Rhs2d is a Pseudomonas protein, and the target sequence used here may represent just one domain of it. The site combined a patch of strands with neighbouring helices and the hydrophobic C-terminal end of that sequence.

Target sequence: MSKYYTSQFVWKNIDEKRAVRYLCFFDLSSKKYAVQNAEFFYLPINSQRLLEADVNGIELFIDTSPLERCDWFDDLLEAVEDHDLIF

Starting binder, an antibody Fv: VH: QVQLVQSGAEVKKPGASVKVSCKASGYGFSNLAINWMRQAPGQGLEWMGWIIPLNGDKTYADKFQGRVTFTLDTSISTAYMELSRLRSDDTAVYYCARKDPKNKAAGFIYWGQGTLVTVSS VL: DVVMTQSPLSLPVTLGQPASISCRSSQSVVKSTGKSLLHWYLQKPGQSPQLLIYLASNRFSGVPDRFSGSGSGTDFTLKISRVEAEDVGVYYCMQSPHFLHTFGQGTKLEIK

Predicted structure:
Amino acid sequence: MSKYYTSQFVWKNIDEKRAVRYLCFFDLSSKKYAVQNAEFFYLPINSQRLLEADVNGIELFIDTSPLERCDWFDDLLEAVEDHDLIF
Amino acid sequence: QVQLVQSGAEVKKPGASVKVSCKASGYGFSNLAINWMRQAPGQGLEWMGWIIPLNGDKTYADKFQGRVTFTLDTSISTAYMELSRLRSDDTAVYYCARKDPKNKAAGFIYWGQGTLVTVSS
Amino acid sequence: DVVMTQSPLSLPVTLGQPASISCRSSQSVVKSTGKSLLHWYLQKPGQSPQLLIYLASNRFSGVPDRFSGSGSGTDFTLKISRVEAEDVGVYYCMQSPHFLHTFGQGTKLEIK
Repeated sequence: MSKYYTSQFVWKNIDEKRAVRYLCFFDLSSKKYAVQNAEFFYLPINSQRLLEADVNGIELFIDTSPLERCDWFDDLLEAVEDHDLIF
Repeated sequence: QVQLVQSGAEVKKPGASVKVSCKASGYGFSNLAINWMRQAPGQGLEWMGWIIPLNGDKTYADKFQGRVTFTLDTSISTAYMELSRLRSDDTAVYYCARKDPKNKAAGFIYWGQGTLVTVSS
Repeated sequence: DVVMTQSPLSLPVTLGQPASISCRSSQSVVKSTGKSLLHWYLQKPGQSPQLLIYLASNRFSGVPDRFSGSGSGTDFTLKISRVEAEDVGVYYCMQSPHFLHTFGQGTKLEIK
């Protein structure tokens, strides 16, 4: 069956010139959070980088269900900090 | 079990480029970053950056920005580090390393054997 | 950038005596869960680094219990209760939570 998610971005500064953007989902049924992917941005920003980041997120969502691909947590910050461990 | 096997030692002249490979054996790539470090003779470990196999995202330490490039060949589970415009102070052993998918909170458990790159005129 | 500062950089120790190495980070390495993402590595002569301690205080599998780690936030300590000949090498601390991993300068432990 189809699942419904809301999505949001969570942002964190890495340093004076770099930031990370997390694409996060909230499963409307389970009431849990997951981070699907993180994209890194550094100054100066150009529109091509932003387009590539959005394309990556959309392709991941379409390719494999977030339920299968992601780890799910009761707390959004917990989901984000768990995702940070891939680095 | 995971092993990271690196390419052999290289001798280069200043101004040249070098490309070091890091092949994951046993269990292919995961979505965990491949991290690159180097160590000049008699000196400490220095982090160079990482690349994510899932999407190719990468980040370089400021010191190497503009001279280093990380790439992947996922068909053969191999990561590459290329360093250009070599200088004598780039002489070092270069390492790739990765975390354990089953315990991401731990540090780097899997290290390549190291690749000596010597830059001399 | 997060700077990791180790002391001492050179540590001659008599066999069987204790050793202590400190590591200070320029920024907190604590996550919201209270865990300090600070790891210790040993590089024995001629070898790749190996993990000793993770999350400030947890011994990695196979690491002898004479090794212990402590500290939180910005100040961390690695202790060896009784130094053995096999402990010779260079010890590094590394921070992980800031994406841009950084190592301390290293502490070379030698038997005097």

All structures and outcomes below were predicted by computation, and none was measured. Binder residues are marked HC or LC for the heavy or light chain, and unmarked residues belong to the target. Numbering runs sequentially along each chain.

In the starting model, both antibody chains gathered around the target's tail of L85, I86 and F87. HC W50 and LC F99 lay against F40 and F87, while HC K104 and LC K31 formed salt bridges with D82 and D84, respectively. Each trial was compared with its parent, the best design up to that point.

With LC F99Y, the first trial, predicted binding held. The phenylalanine in CDR-L3 had packed against K12, I14, V20, F40, D84 and F87. Tyrosine kept those neighbours and added hydrogen bonds to Y22 and D84. The cost of taking a hydroxyl out of water may have cancelled what the bonds offered, and the swap was not kept.

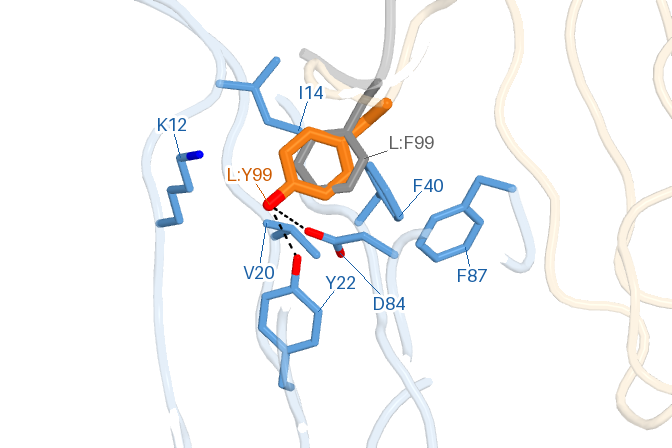
LC F99Y is shown with K12, I14, V20, Y22, F40, D84 and F87, with the old side chain gray, the new one orange and target residues blue. Here and below, any dashes link polar atoms that lie close in one sampled model; a bond that most other predictions lack is treated as absent in the text.

The binder carrying HC A33G/N35Y/I52V/T59S underperformed the parent in predicted binding. HC A33 had made a backbone hydrogen bond with I86 and rested on F87, and HC I52 had covered both residues. HC N35 had only grazed F87, as HC T59 had R18 and F40. The variant could not be placed reliably on the target. A bulky tyrosine or a more flexible glycine might have disturbed the seat for the tail, but no single swap could be blamed.

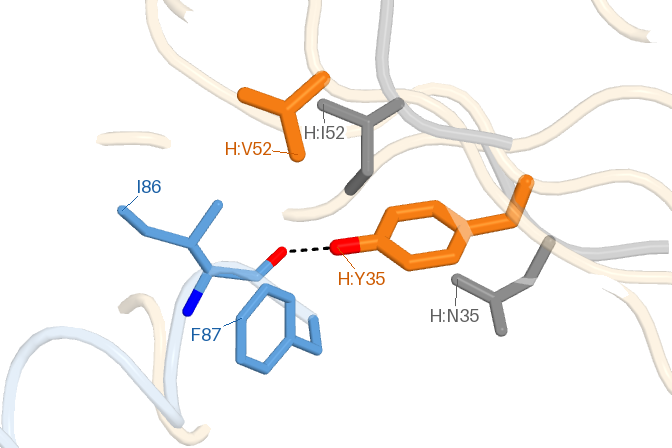
HC I52V and HC N35Y are shown beside I86 and F87.

The HC D57W variant's affinity was estimated to be lower than the parent's. This CDR-H2 aspartate had formed a salt bridge with R49 while sitting near the like-charged E39. Tryptophan gave no dependable model of the complex, so poor accommodation of its large ring among those charges was only a plausible explanation.

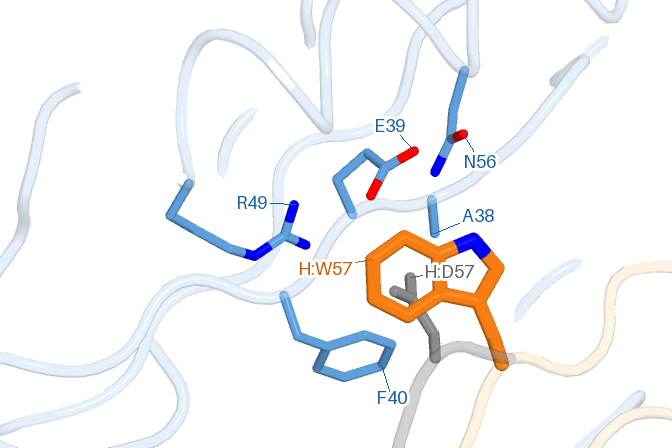
HC D57W is shown among A38, E39, F40, R49 and N56.

Modelling suggested that, with LC L100P, the binder lost affinity. The leucine had lain against I14 and R18, and the variant's contacts were uncertain. Proline has less reach and restricts the backbone, so it may have distorted CDR-L3 right beside the well-packed LC F99.

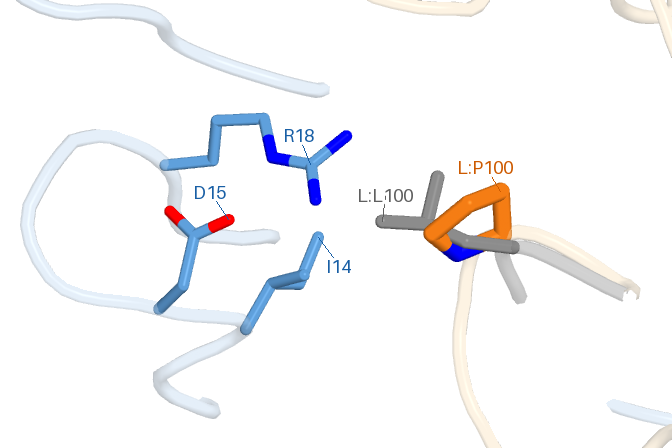
LC L100P is shown near I14, D15 and R18.

Under LC L37A, the interaction was predicted to be disfavoured. This CDR-L1 leucine had only brushed L85, and the variant had no trustworthy placement, so the contacts did little to explain the loss. The larger side chain may have supported the surrounding loops.

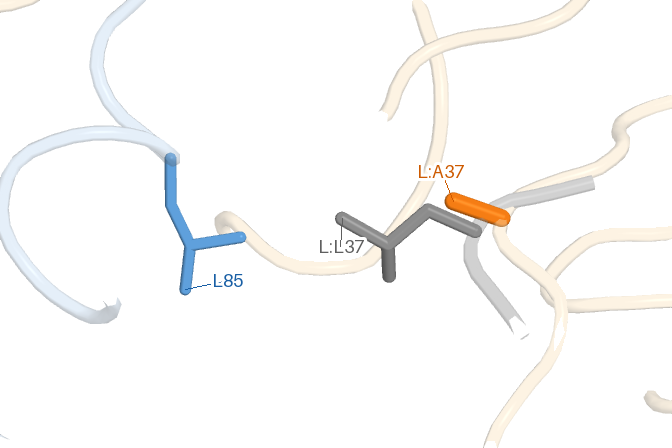
LC L37A is shown next to L85.

When HC F108H was introduced, the modelled complex was about as tight as before. Both rings, at the base of CDR-H3, made only glancing contact with F87, which probably left the change in polarity with little effect. The phenylalanine stayed.

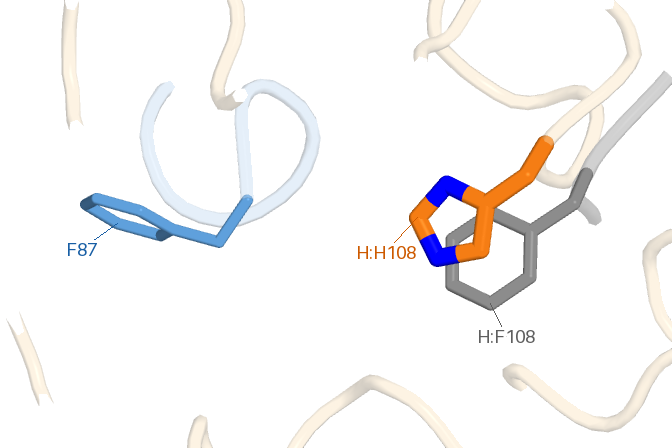
HC F108H is shown with F87.

Predicted binding with HC D57T held steady. Threonine gave up the salt bridge to R49, but it also removed the repulsion from E39 and packed against F40. Elsewhere, HC D62 lost its bridge to K17. Gains and losses seemed to balance, suggesting that tryptophan's trouble here had involved more than the missing charge. The starting design remained the parent.

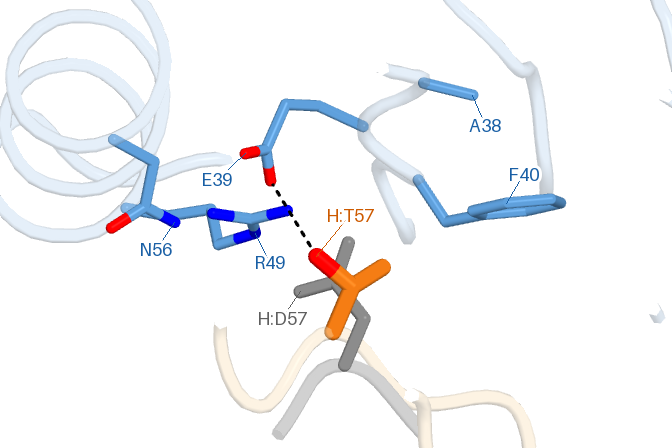
HC D57T is shown among A38, E39, F40, R49 and N56.

The binder with HC A33L outperformed the parent in computed binding. Leucine in CDR-H1 still lay against F87, though the backbone hydrogen bond to I86 disappeared, as did the packing of HC I52 on the tail and the bridge from HC D62 to K17. In exchange, HC K99 bonded to the F87 backbone, HC K104 reached I86, and the LC T33 backbone bonded to E81. The larger side chain appeared to have reseated the tail, making the gain hard to assign to any one contact. This variant became the parent.

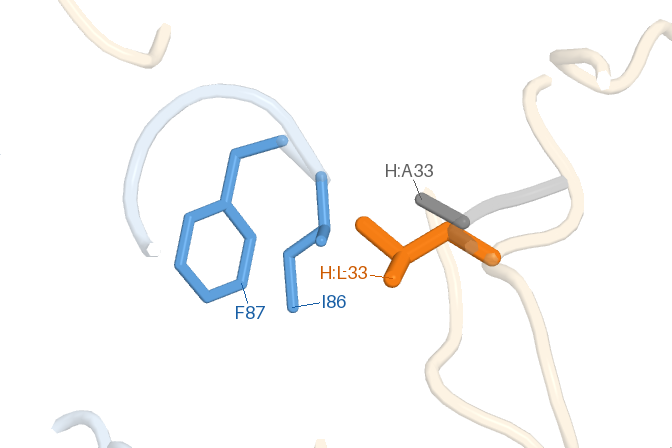
HC A33L is shown beside I86 and F87.

For HC K104Y, estimated affinity was far lower than the parent's. This CDR-H3 lysine had paired its charge with D71 and D82 while lying along L85 and I86. No reliable arrangement emerged for the variant. Tyrosine could offer hydrophobic surface but no positive charge, so the loss of the salt bridges was a likely cause.

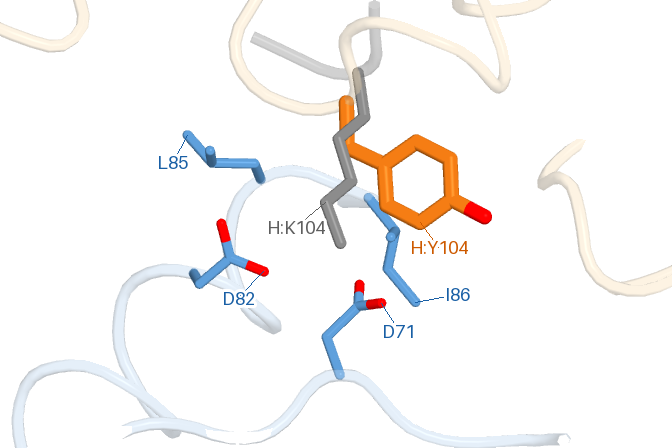
HC K104Y, laid onto the earlier design's pose, is shown with D71, D82, L85 and I86.

Upon HC T59I, the models suggested, the binder gained affinity. The CDR-H2 threonine had hydrogen bonded to Y42, whereas isoleucine packed against both F40 and Y42, and HC D57 also settled onto F40. This aromatic patch on the strands seemed to reward a nonpolar cover more than a hydroxyl. The swap was carried forward.

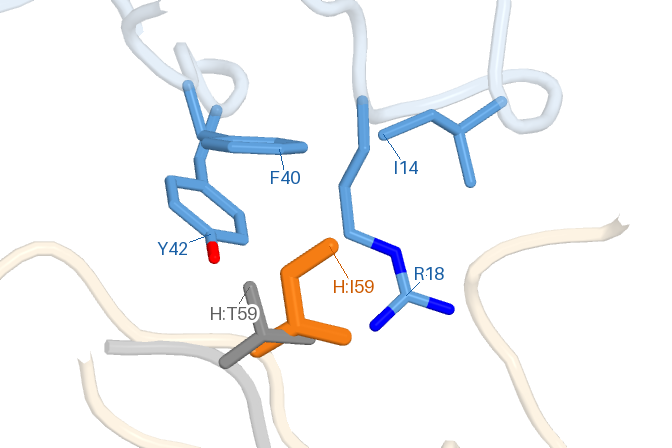
HC T59I is shown with I14, R18, F40 and Y42.

Under LC S96A, the predicted interaction was essentially unaffected. The CDR-L3 serine had scarcely reached F87, and alanine made no consistent contact with the target. The hydroxyl apparently contributed little, and the parent was left as it was.

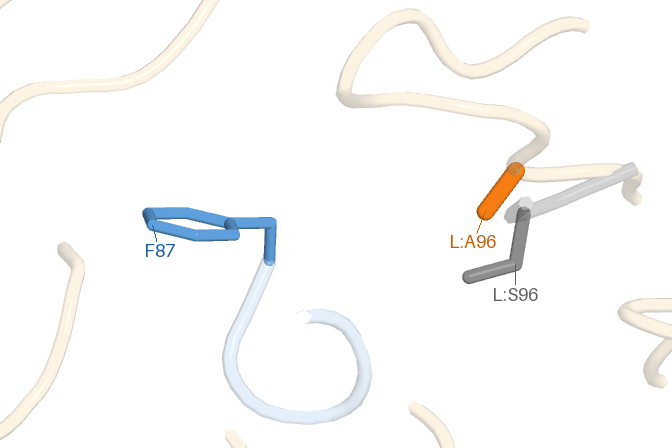
LC S96A is shown near F87.

When LC S32G was introduced, the computed complex was about as strong as the parent's. This CDR-L1 serine had touched L77 and bonded to E81 through both backbone and side chain. Glycine kept only the backbone bond, but LC T33 picked up packing and a hydrogen bond with E81, perhaps making up the difference. The swap was not retained.

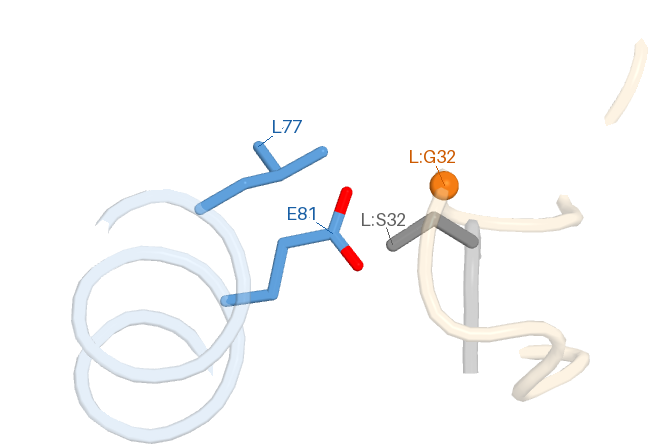
LC S32G is shown beside L77 and E81.

With LC T33S, binding was predicted to hold. Threonine had been at the very edge of contact with E81, and serine made a backbone hydrogen bond to it. Such a bond needs no particular side chain and may be worth little at the rim of an interface. The threonine stayed.

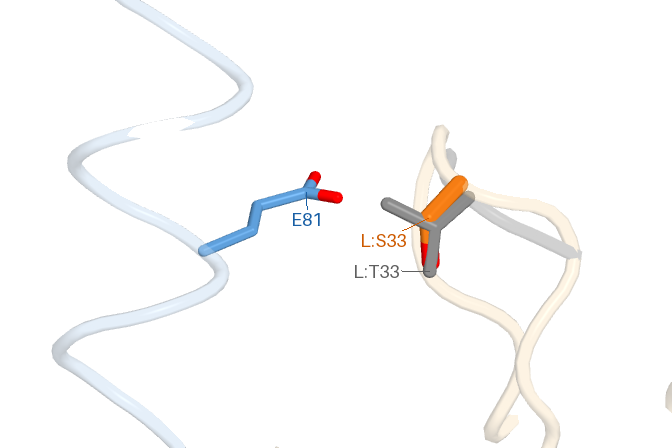
LC T33S is shown next to E81.

Carrying LC S32Q, the binder surpassed the parent in modelled binding. Glutamine preserved the contact with L77 and the backbone bond to E81, while losing serine's side-chain bond. Around it, LC K31 packed against D84, and LC T33 met L77 and hydrogen bonded to E81. The benefit probably came from CDR-L1 as a whole fitting more closely against the helix. This became the new parent.

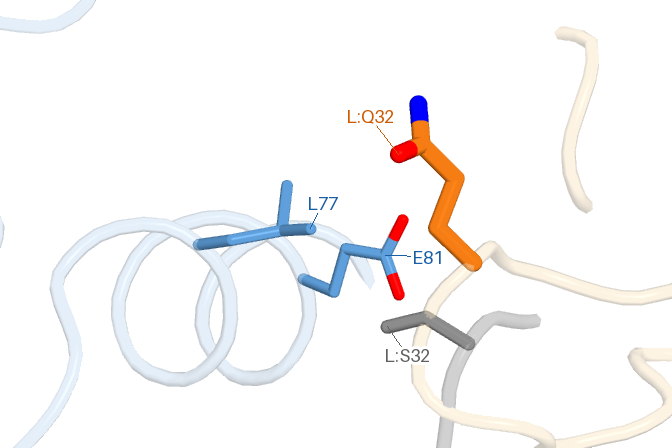
LC S32Q is shown with L77 and E81.

The HC K58W variant's affinity was estimated to be close to the parent's. The CDR-H2 lysine had used its backbone to hydrogen bond with Y42, and tryptophan packed against that residue instead. It looked like an even trade, and it was not carried forward.

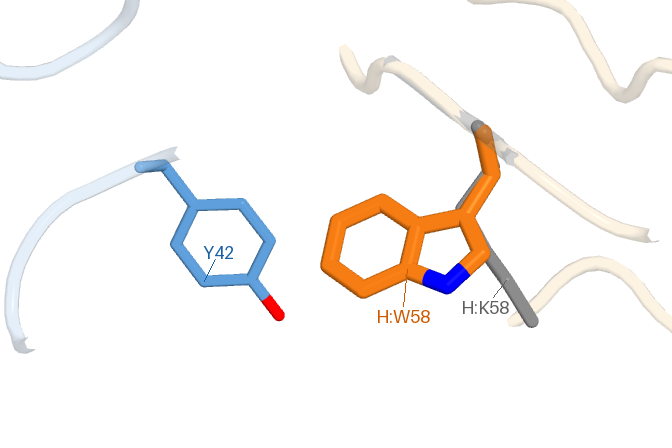
HC K58W is shown beside Y42.

Modelling indicated that, with HC L33A/N35Q/I52N/K58T, the binder gained affinity. The restored HC A33 recovered its backbone bond with I86 and stayed against F87. HC Q35 reached the F87 backbone with a hydrogen bond, where the shorter asparagine had made no lasting contact. HC N52 lay against F87, whereas the isoleucine had been on F40, and HC T58 kept the backbone bond to Y42.

Nearby, HC L32 met I86 and HC N55 bonded to the A38 backbone. HC D62 was no longer close to the like-charged D15, although LC K31 and LC K35 lost their packing on D84 and L85, respectively. Better hydrogen bonding to the target's backbone was a reasonable explanation, but the credit belonged to the set, which was adopted whole.

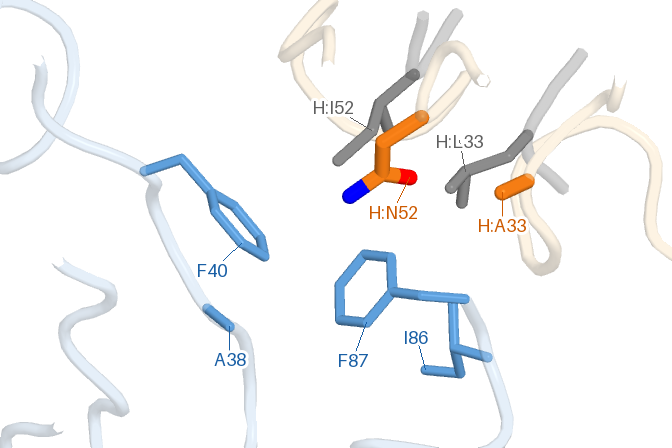
HC L33A and HC I52N are shown with A38, F40, I86 and F87.

Under HC I59T, the interaction was predicted to be strongly disfavoured. Returning to threonine exchanged packing on F40 for a hydrogen bond to Y42, and new contacts from LC L100 to I14 and R18 did not make up for it. This agreed with the earlier swap in the opposite direction and again pointed to the value of covering F40. The isoleucine stayed.

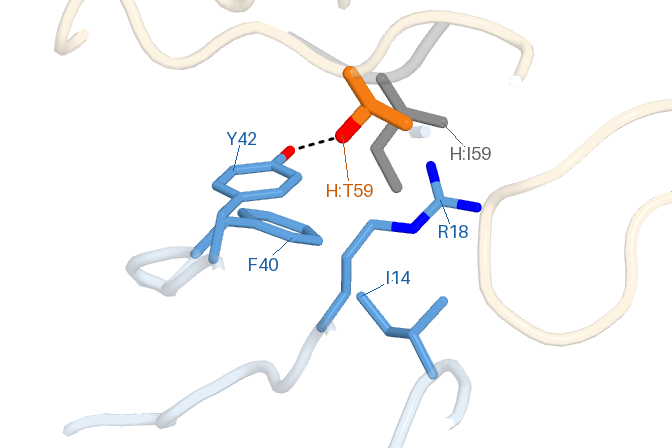
HC I59T is shown with I14, R18, F40 and Y42.

The best design overall therefore carried HC N35Q/I52N/K58T/T59I and LC S32Q. Its predicted binding ranked far above that of the start, and its interface was modelled with confidence.

Final sequence: VH: QVQLVQSGAEVKKPGASVKVSCKASGYGFSNLAIQWMRQAPGQGLEWMGWINPLNGDTIYADKFQGRVTFTLDTSISTAYMELSRLRSDDTAVYYCARKDPKNKAAGFIYWGQGTLVTVSS VL: DVVMTQSPLSLPVTLGQPASISCRSSQSVVKQTGKSLLHWYLQKPGQSPQLLIYLASNRFSGVPDRFSGSGSGTDFTLKISRVEAEDVGVYYCMQSPHFLHTFGQGTKLEIK

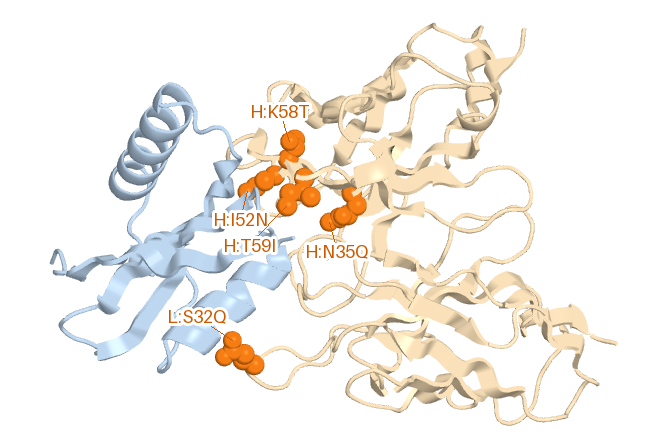
The whole final complex is shown with the target pale blue, the binder pale orange and the side chains that differ from the start as orange spheres.

Taken together, the predictions favoured a binder that enclosed the target's tail and covered the aromatic patch beside it. HC W50 and LC F99 supplied rings against F40 and F87, with tyrosine tolerated at LC 99. The clearest preference was for nonpolar isoleucine over threonine at HC 59. The tail's backbone was held by hydrogen bonds from HC A33, HC Q35, HC K99 and LC H101. The choice at HC 33 was less settled, since leucine helped alone while alanine belonged to the best combination.

On the acidic side, the models favoured a positive lysine at HC 104 facing D71 and D82, and glutamine at LC 32 beside L77 and E81. Modest changes at the lightly engaged HC 108, LC 96 and LC 33 made little difference, and an added hydrogen bond did not by itself ensure a gain. The predictions argued against tyrosine at HC 104, tryptophan at HC 57, proline at LC 100, trimming LC L37 to alanine, and the combined HC A33G/N35Y/I52V/T59S swaps.